# Designing a nanobody against a Spo0A homolog

The target was the stage 0 sporulation protein A homolog from Desulfosporosinus.

Target sequence, possibly a single domain of the protein: MPSELILVVDDNAGIRGLLKEVLESKGYKVEIAQNGKEAIEKFHKCVPSVVLLDSRMPGMNGVKVAEILKAVSPELPIIMISSYSEQRDIKIAQEKGFVSYSLTKPFDINEINKLLHTFLFHEVD

Starting nanobody, numbered sequentially along the chain: QVQLVESGGGLVQAGGSLRLSCAASGYIDSADAVGWYRQAPGKERELVAGIFEDEEFYYYADSVKGRFTISRDNAKNTVYLQMNSLKPEDTAVYYCAAWGDDDDDVQYWGQGTQVTVSS

Predicted complex (target, then binder):
């Protein structure tokens, strides 16, 4: 299978680094963005197949980023990473079609690989 | 500047257990990712286990899942790798690693500790 490009958006360097390391070990290509502005810029530059998006970031929050990206690319899978306290806001964003799936902390990073297979290859685990 | 020092390696029979420790000589923010890599002779270094944000994110390689447990004691500024049910293929040099605030790559590496599992 050709490798797919994943855009990882998180303001924390440790999270970006760990996610990039794990996803690349699974054969994905990974681009990173540390904020919403950079995410939008890189989206236009590299056209990712899936976006992993932190819900809370300084400046533009993840739901707003998701809304902007979905306006340009309605079929783009956006997987939101969120805390338990954010579940209500994320559910609203899902109902509006901005967010494709939500992972609530704490979670095993290997769950992301299963989700990527579902969205990219339509495979059943 | 952070210095990482591994300990707890050694020679053990298959099926045995070891606990690796990684002491940090500087401050590691609880939000930073920390992990354990290993490198067997003639092979590339591989990520074995990782942990971030006081256990909110975790990773284990498939080859060690269910046998190894990573943990963190912020009060002691120490990271542990509990290794159970050891197999000869776990033989490697084990490195402690930490990813820092302003870098998307591993910022600090330990010197490594040898683990040898005999059949």

Nothing here was tested at the bench: all structures and all changes in binding are computed predictions.

## The binder's CDR2 and CDR3 loops

Round 1 introduced E56I and Y59M into the binder's CDR2. The starting design had no reliable pose on the target, so neither original residue had known partners. The variant ranked worse. It also lacked a settled pose, leaving no contacts to explain the result, and was discarded.

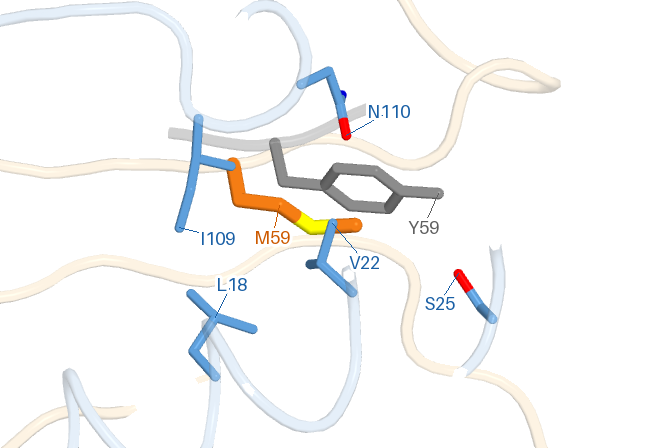
Binder mutation Y59M near target L18, V22 and I109, with the old side chain in gray, the new one in orange and target residues in blue. Each close-up shows one of several predicted models, with close polar atoms joined by dashes; only those that persist from model to model count as bonds in the text.

Round 2 tried E53M and Y59Q, again at CDR2 positions without defined contacts. The result was a predicted loss. The model still could not place the nanobody, so the cause was unclear, and the starting sequence remained the working design.

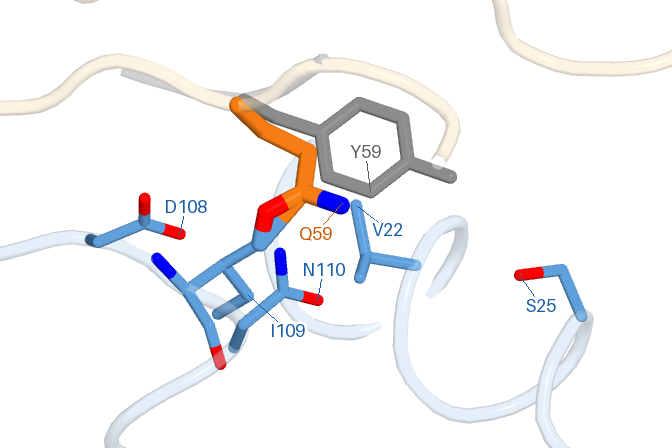
Binder mutation Y59Q near target V22, I109 and N110.

Round 3 combined F52V in CDR2 with D101Q in CDR3, neither of which had established partners. The variant ranked far better and became the working design. It had a defined pose, with binder V52 resting against target I15 and binder Q101 grazing target A13. A compact valine may have let CDR2 settle against the target helix, though removing a charge from the acidic CDR3 could also have helped.

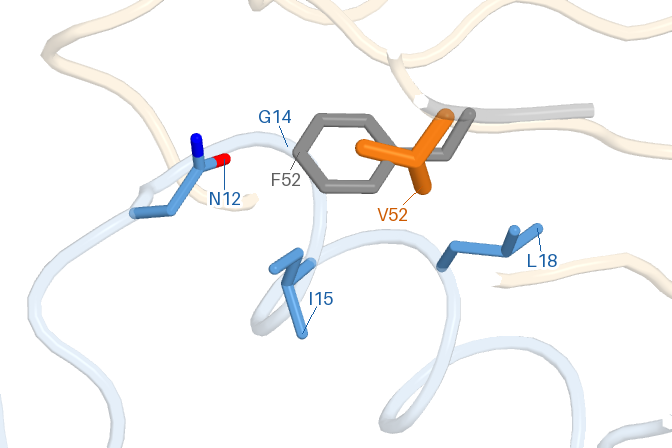
Binder mutation F52V beside target G14, I15 and L18.

## The helix face around target L18

Round 4 made G50T and D104T. Binder G50 in CDR2 had lain just within reach of target L18, while D104 in CDR3 had formed a salt bridge with target R16 and leaned on I32. The modelled interface deteriorated sharply, and the pair was rejected. T50 pressed on target L18 and T104 met target R16, G17 and I32, but the salt bridge was gone. Binder W99 also lost target L18, and binder Y59 lost target I109. Crowding at position 50, the missing charge pair, or both probably accounted for the loss.

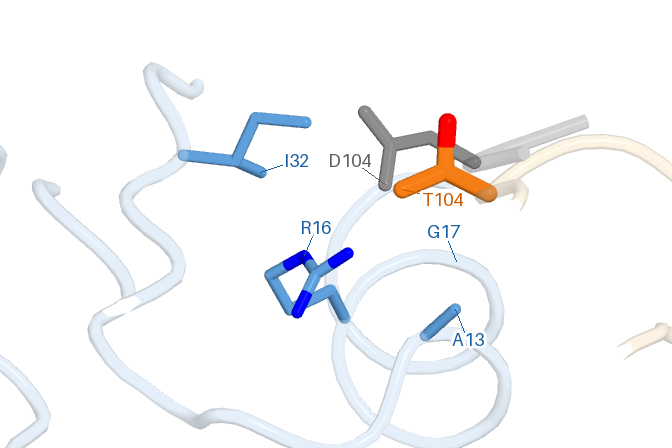
Binder mutation D104T among target R16, G17 and I32.

Round 5 paired G50L with W99M in CDR3, where the tryptophan had covered target G17, L18 and E21. This variant was predicted to bind much more weakly and was dropped. No dependable pose remained. Leucine may have needed more room than glycine left, and flexible methionine may have been a poor substitute for a broad ring lying against a helix.

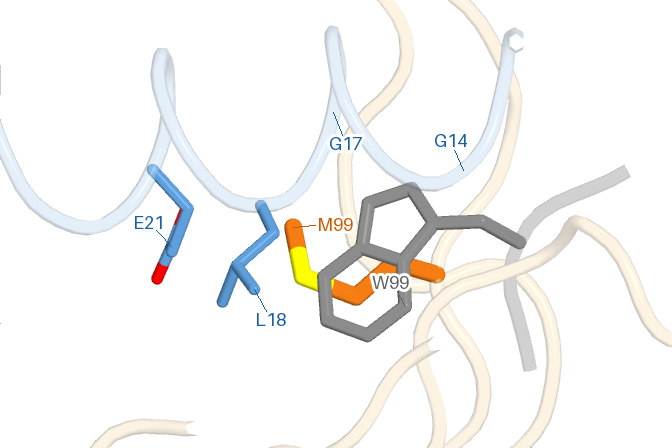
Binder mutation W99M facing target G17, L18 and E21.

## The target loop around F107

Round 6 tested Y58F and D103Y. Binder Y58 in CDR2 had made backbone-to-backbone hydrogen bonds with target F107 and I109, packed against F107 and D108, and hydrogen-bonded to the D108 backbone. Binder D103 in CDR3 had only brushed target A13. The ranking hardly moved, so the working design stood. F58 kept the packing and the bond to I109, while Y103 lay on target A13 and R16 and hydrogen-bonded to Q34. Either these changes mattered little or they cancelled out.

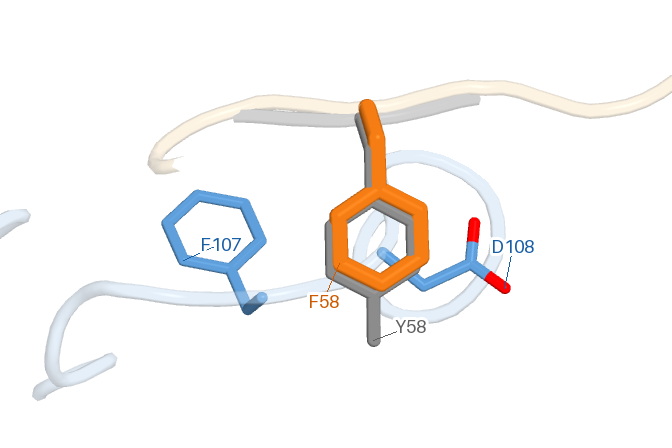
Binder mutation Y58F beside target F107 and D108.

Round 7 combined E56N with Y58I. Binder E56 had packed on target K105, formed a salt bridge with it and bonded to the F107 backbone, alongside the hydrogen bonds from Y58. Predicted binding was about the same, and neither mutation was kept. Both new residues touched the target loop only lightly, and binder F57 and Y59 lost some contacts too. However, binder E55 picked up target I15 and a salt bridge to K105, and binder V52 reached target G14, which perhaps compensated.

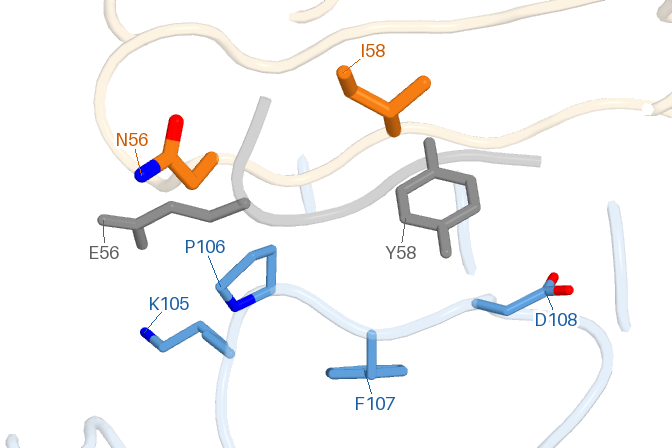
Binder mutations Y58I and E56N along target K105, P106, F107 and D108.

Round 8 made A33N in CDR1 and F57W in CDR2. Binder A33 had sat against target G14, and F57 had occupied a largely hydrophobic pocket lined by target I15, I81, K105, F107 and I109. A large predicted loss followed, and the variant was set aside. The model no longer found a convincing pose. Both replacements were larger than the originals, so either might have overfilled a close-fitting site.

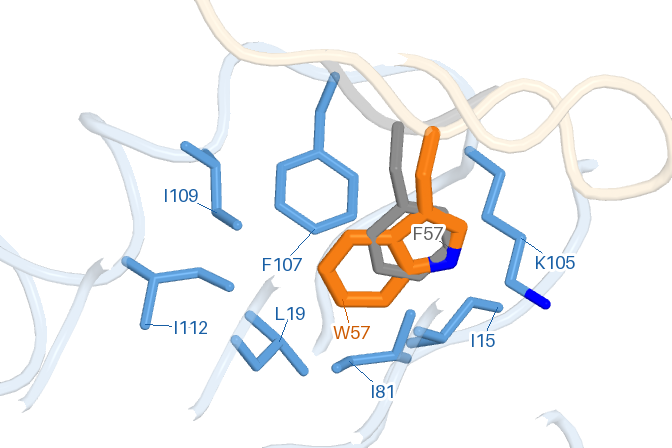
Binder mutation F57W among target I15, I81, K105, F107 and I109.

Round 9 changed the same pocket residue with F57I and added D103P, replacing the aspartate that grazed target A13. The modelled interface improved greatly, and both mutations entered the working design. I57 retained target I15, K105, F107 and I109 but no longer reached I81, while P103 packed on target R16 and I32. Isoleucine may have fitted the pocket more comfortably, and proline may have stiffened CDR3 in a useful shape. Their separate contributions were unknown.

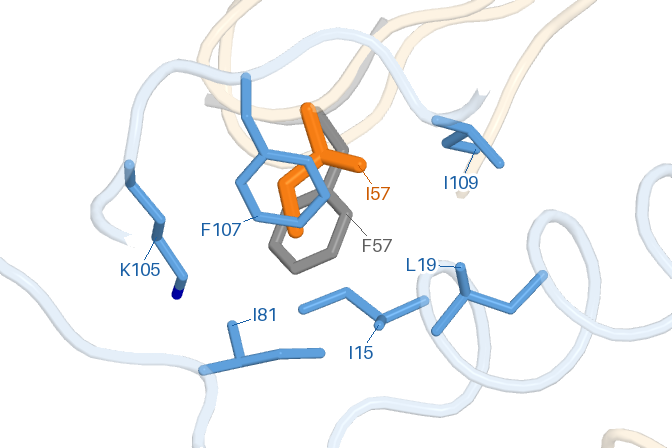
Binder mutation F57I among target I15, I81, K105, F107 and I109.

## CDR1 and the edges of the interface

Round 10 introduced D32A in CDR1 and D102G in CDR3. These binder aspartates had made only glancing contact with target G14 and A13, respectively. The variant was predicted to bind more tightly, and both mutations were carried forward. Neither new residue touched the target consistently, so direct contacts did not explain the gain. One possibility was that shedding unpaired negative charges lowered the cost of bringing these loops up to the target.

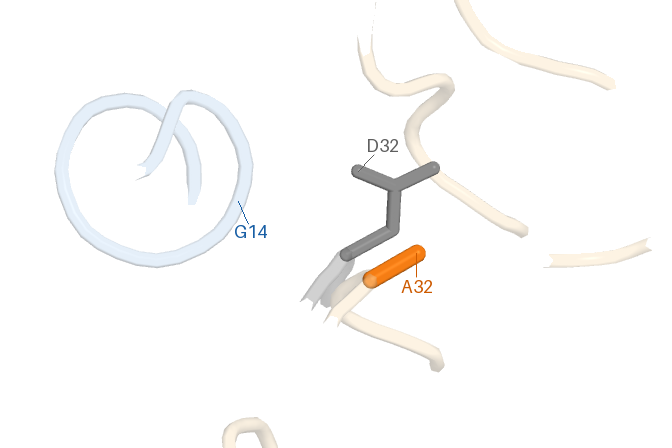
Binder mutation D32A near target G14.

Round 11 tried A33G, removing the methyl group that rested on target G14, together with D105L at a CDR3 position with no lasting target contact. The variant ranked much worse and was not retained. G33 scarcely reached target G14, and L105 found no partner. Lost packing at position 33, or the added flexibility of glycine, was a plausible cause.

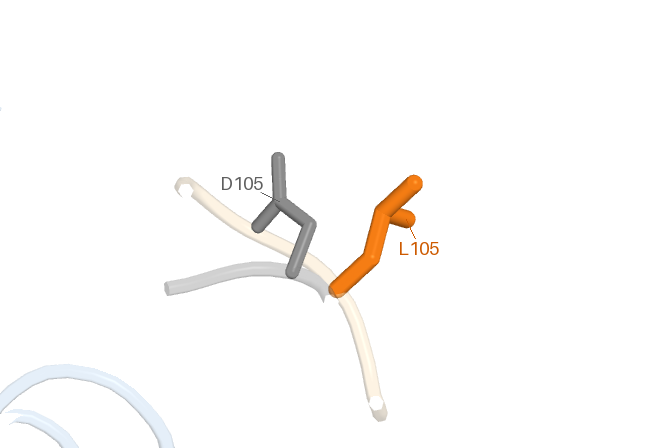
Binder mutation D105L, with no target residue close enough to be drawn.

Round 12 made E56A and Y58I. In the current working design, binder E56 packed on target K105 and Y58 on target F107 and D108, and both formed backbone hydrogen bonds with that loop. The modelled interface deteriorated, so the pair was rejected. The backbone bonds survived and A56 met target P106, but I58 lacked the ring's packing. Binder E55 replaced E53 as the partner of target K105, and binder V52 lost target L18. The missing packing may have mattered, although Y58I had been tolerated in round 7 with a different partner mutation and background.

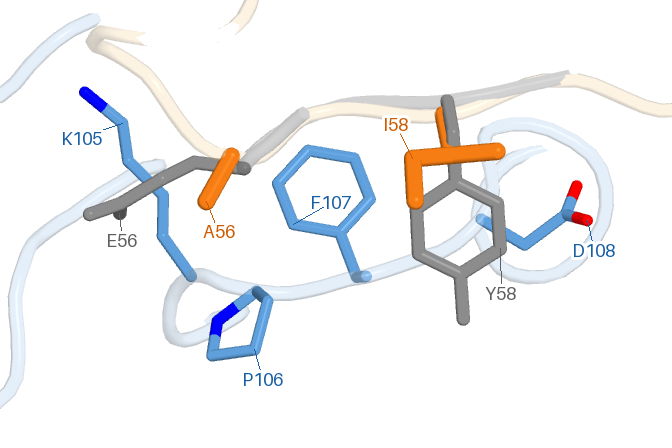
Binder mutations Y58I and E56A along target K105, P106, F107 and D108.

Round 13 paired A33T, at the contact with target G14, with D104V, at the salt bridge to target R16. Predicted binding became much weaker, and the working design was unchanged. T33 reached target L18 as well as G14, whereas V104 lost steady contact altogether. As in round 4, removing the aspartate accompanied a large loss, but a branched residue at position 33 might also have been too bulky.

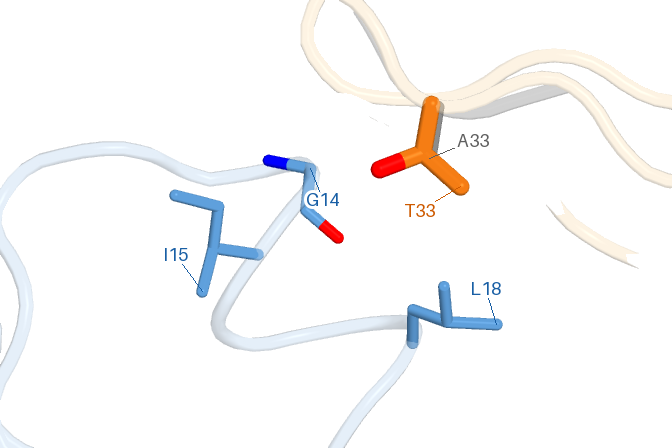
Binder mutation A33T beside target G14, I15 and L18.

Round 14 combined E56N, at the residue lying against target K105, with D105L, at the binder aspartate that had no steady partner. There was no appreciable predicted gain or loss, and neither was adopted. N56 kept the backbone bond to target F107 and packed on P106, while L105 stayed clear of the target. The switch from binder E53 to E55 and the lost contact at V52 recurred, so these alone were unlikely to explain round 12. The tolerance of D105L also pointed to A33G as the likelier problem in round 11.

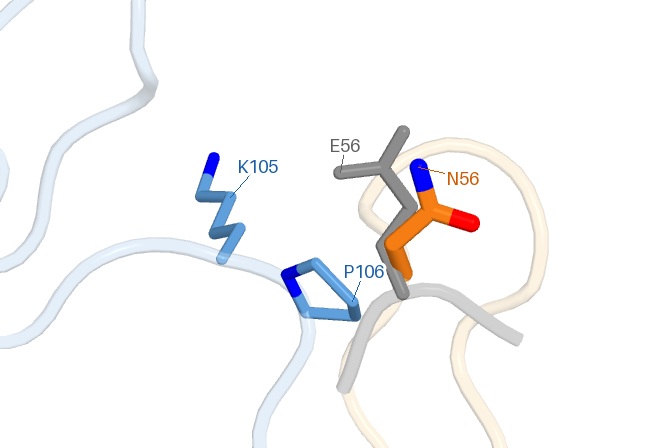
Binder mutation E56N beside target K105 and P106.

## The groove between target helix and loop

Round 15 made Y58F and Y59P in CDR2. Binder Y58 had run along the target's F107 loop, and Y59 had packed against target V22, I109 and N110. The variant ranked far worse and was discarded. It had no reliable pose. Since Y58F had been tolerated in round 6, suspicion fell on proline, which removed an aromatic ring and could have distorted the backbone that paired with the target.

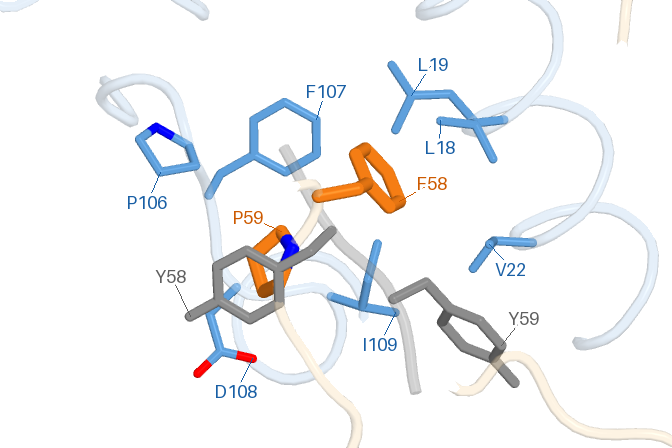
Binder mutations Y58F and Y59P near target V22, F107, D108 and I109.

Round 16 tested A33E, opposite target G14, and E53K, at the CDR2 glutamate that formed a salt bridge with target K105. The outcome was a large predicted loss, and both were rejected. E33 touched target G14 and L18, while K53 made no consistent contact. The first mutation put a charge against a nonpolar patch and the second put a positive charge near a lysine, so either could have been costly.

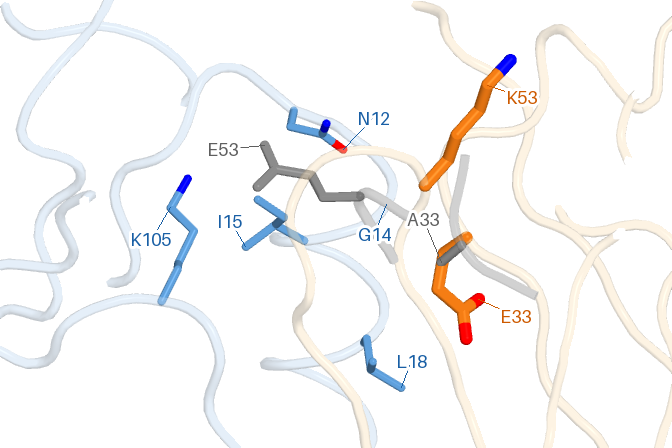
Binder mutations A33E and E53K near target G14, L18 and K105.

Round 17 combined I57Q, in the pocket by target I15 and F107, with Y59F, at the ring against target V22, I109 and N110. The modelled interface deteriorated markedly, and the variant was dropped. Q57 stayed in the pocket and hydrogen-bonded to the target F107 backbone, but binder E56 and Y58 lost their own bonds to that residue. F59 gained target L18 and lost N110. A polar amide in a hydrophobic pocket may have disrupted the backbone pairing, though the missing tyrosine hydroxyl could have contributed.

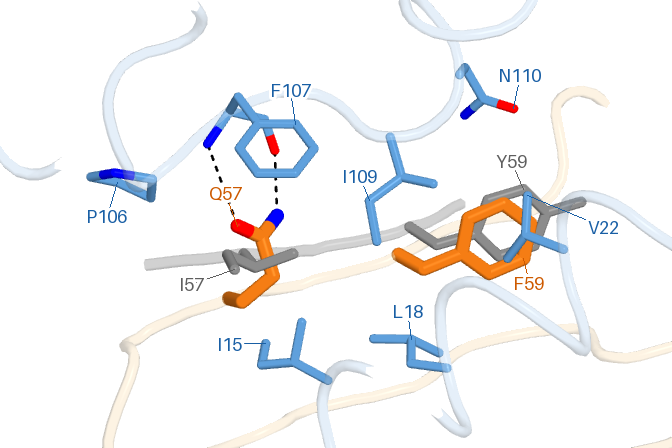
Binder mutations I57Q and Y59F among target I15, V22, F107 and I109.

Round 18 paired G50Y, at the glycine close to target L18, with Y58F, at the ring on target F107 and D108. The variant was predicted to bind far more weakly and was not kept. F58 preserved the tyrosine's contacts. Y50 packed on target L18, but binder V52 lost its contact there. Crowding at position 50 was the likelier cause, consistent with the threonine and leucine variants.

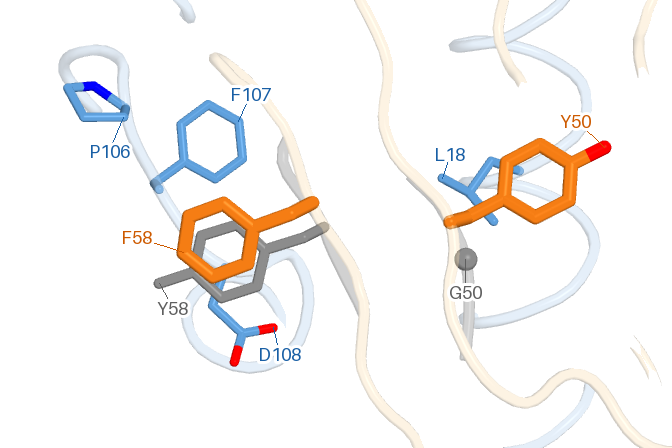
Binder mutations Y58F and G50Y near target L18, F107 and D108.

## The resulting interface

The best design came from round 10 and carried D32A, F52V, F57I, D101Q, D102G and D103P. It ranked far better than the start and had a confidently predicted interface.

Final sequence: QVQLVESGGGLVQAGGSLRLSCAASGYIDSAAAVGWYRQAPGKERELVAGIVEDEEIYYYADSVKGRFTISRDNAKNTVYLQMNSLKPEDTAVYYCAAWGQGPDDVQYWGQGTQVTVSS

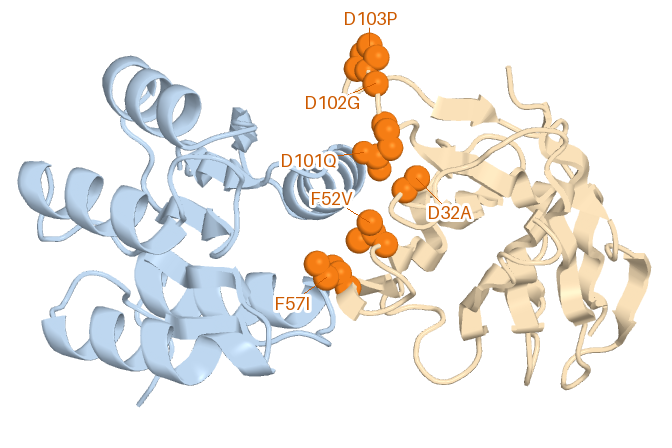
The whole final complex, with the target in pale blue, the binder in pale orange and side chains that differ from the start as orange spheres.

For this target, the predictions favor a CDR2 whose backbone pairs with target F107 and I109 through binder positions 56 and 58. Between them, position 57 suits a medium-sized hydrophobic residue such as isoleucine. Position 58 accepts either aromatic ring tried, tyrosine at 59 covers target V22, I109 and N110, and position 56 tolerates asparagine.

Against the target helix, the predictions favor a close fit: binder A33 on target G14, V52 on target G14, I15 and L18, W99 on target G17 and L18, and glycine at binder position 50. Polar contacts surround this core, with salt bridges from binder D104 to target R16 and from binder E53 to target K105, and a hydrogen bond from framework Y37 to target E21.

Because mutations came in pairs, the cautions are inferences. The predictions disfavor any side chain at binder position 50, replacing A33 or D104, tryptophan or glutamine at 57, proline at 59 and a positive charge at 53. They favor keeping acidic residues that have a basic partner on the target, while several without one could be replaced.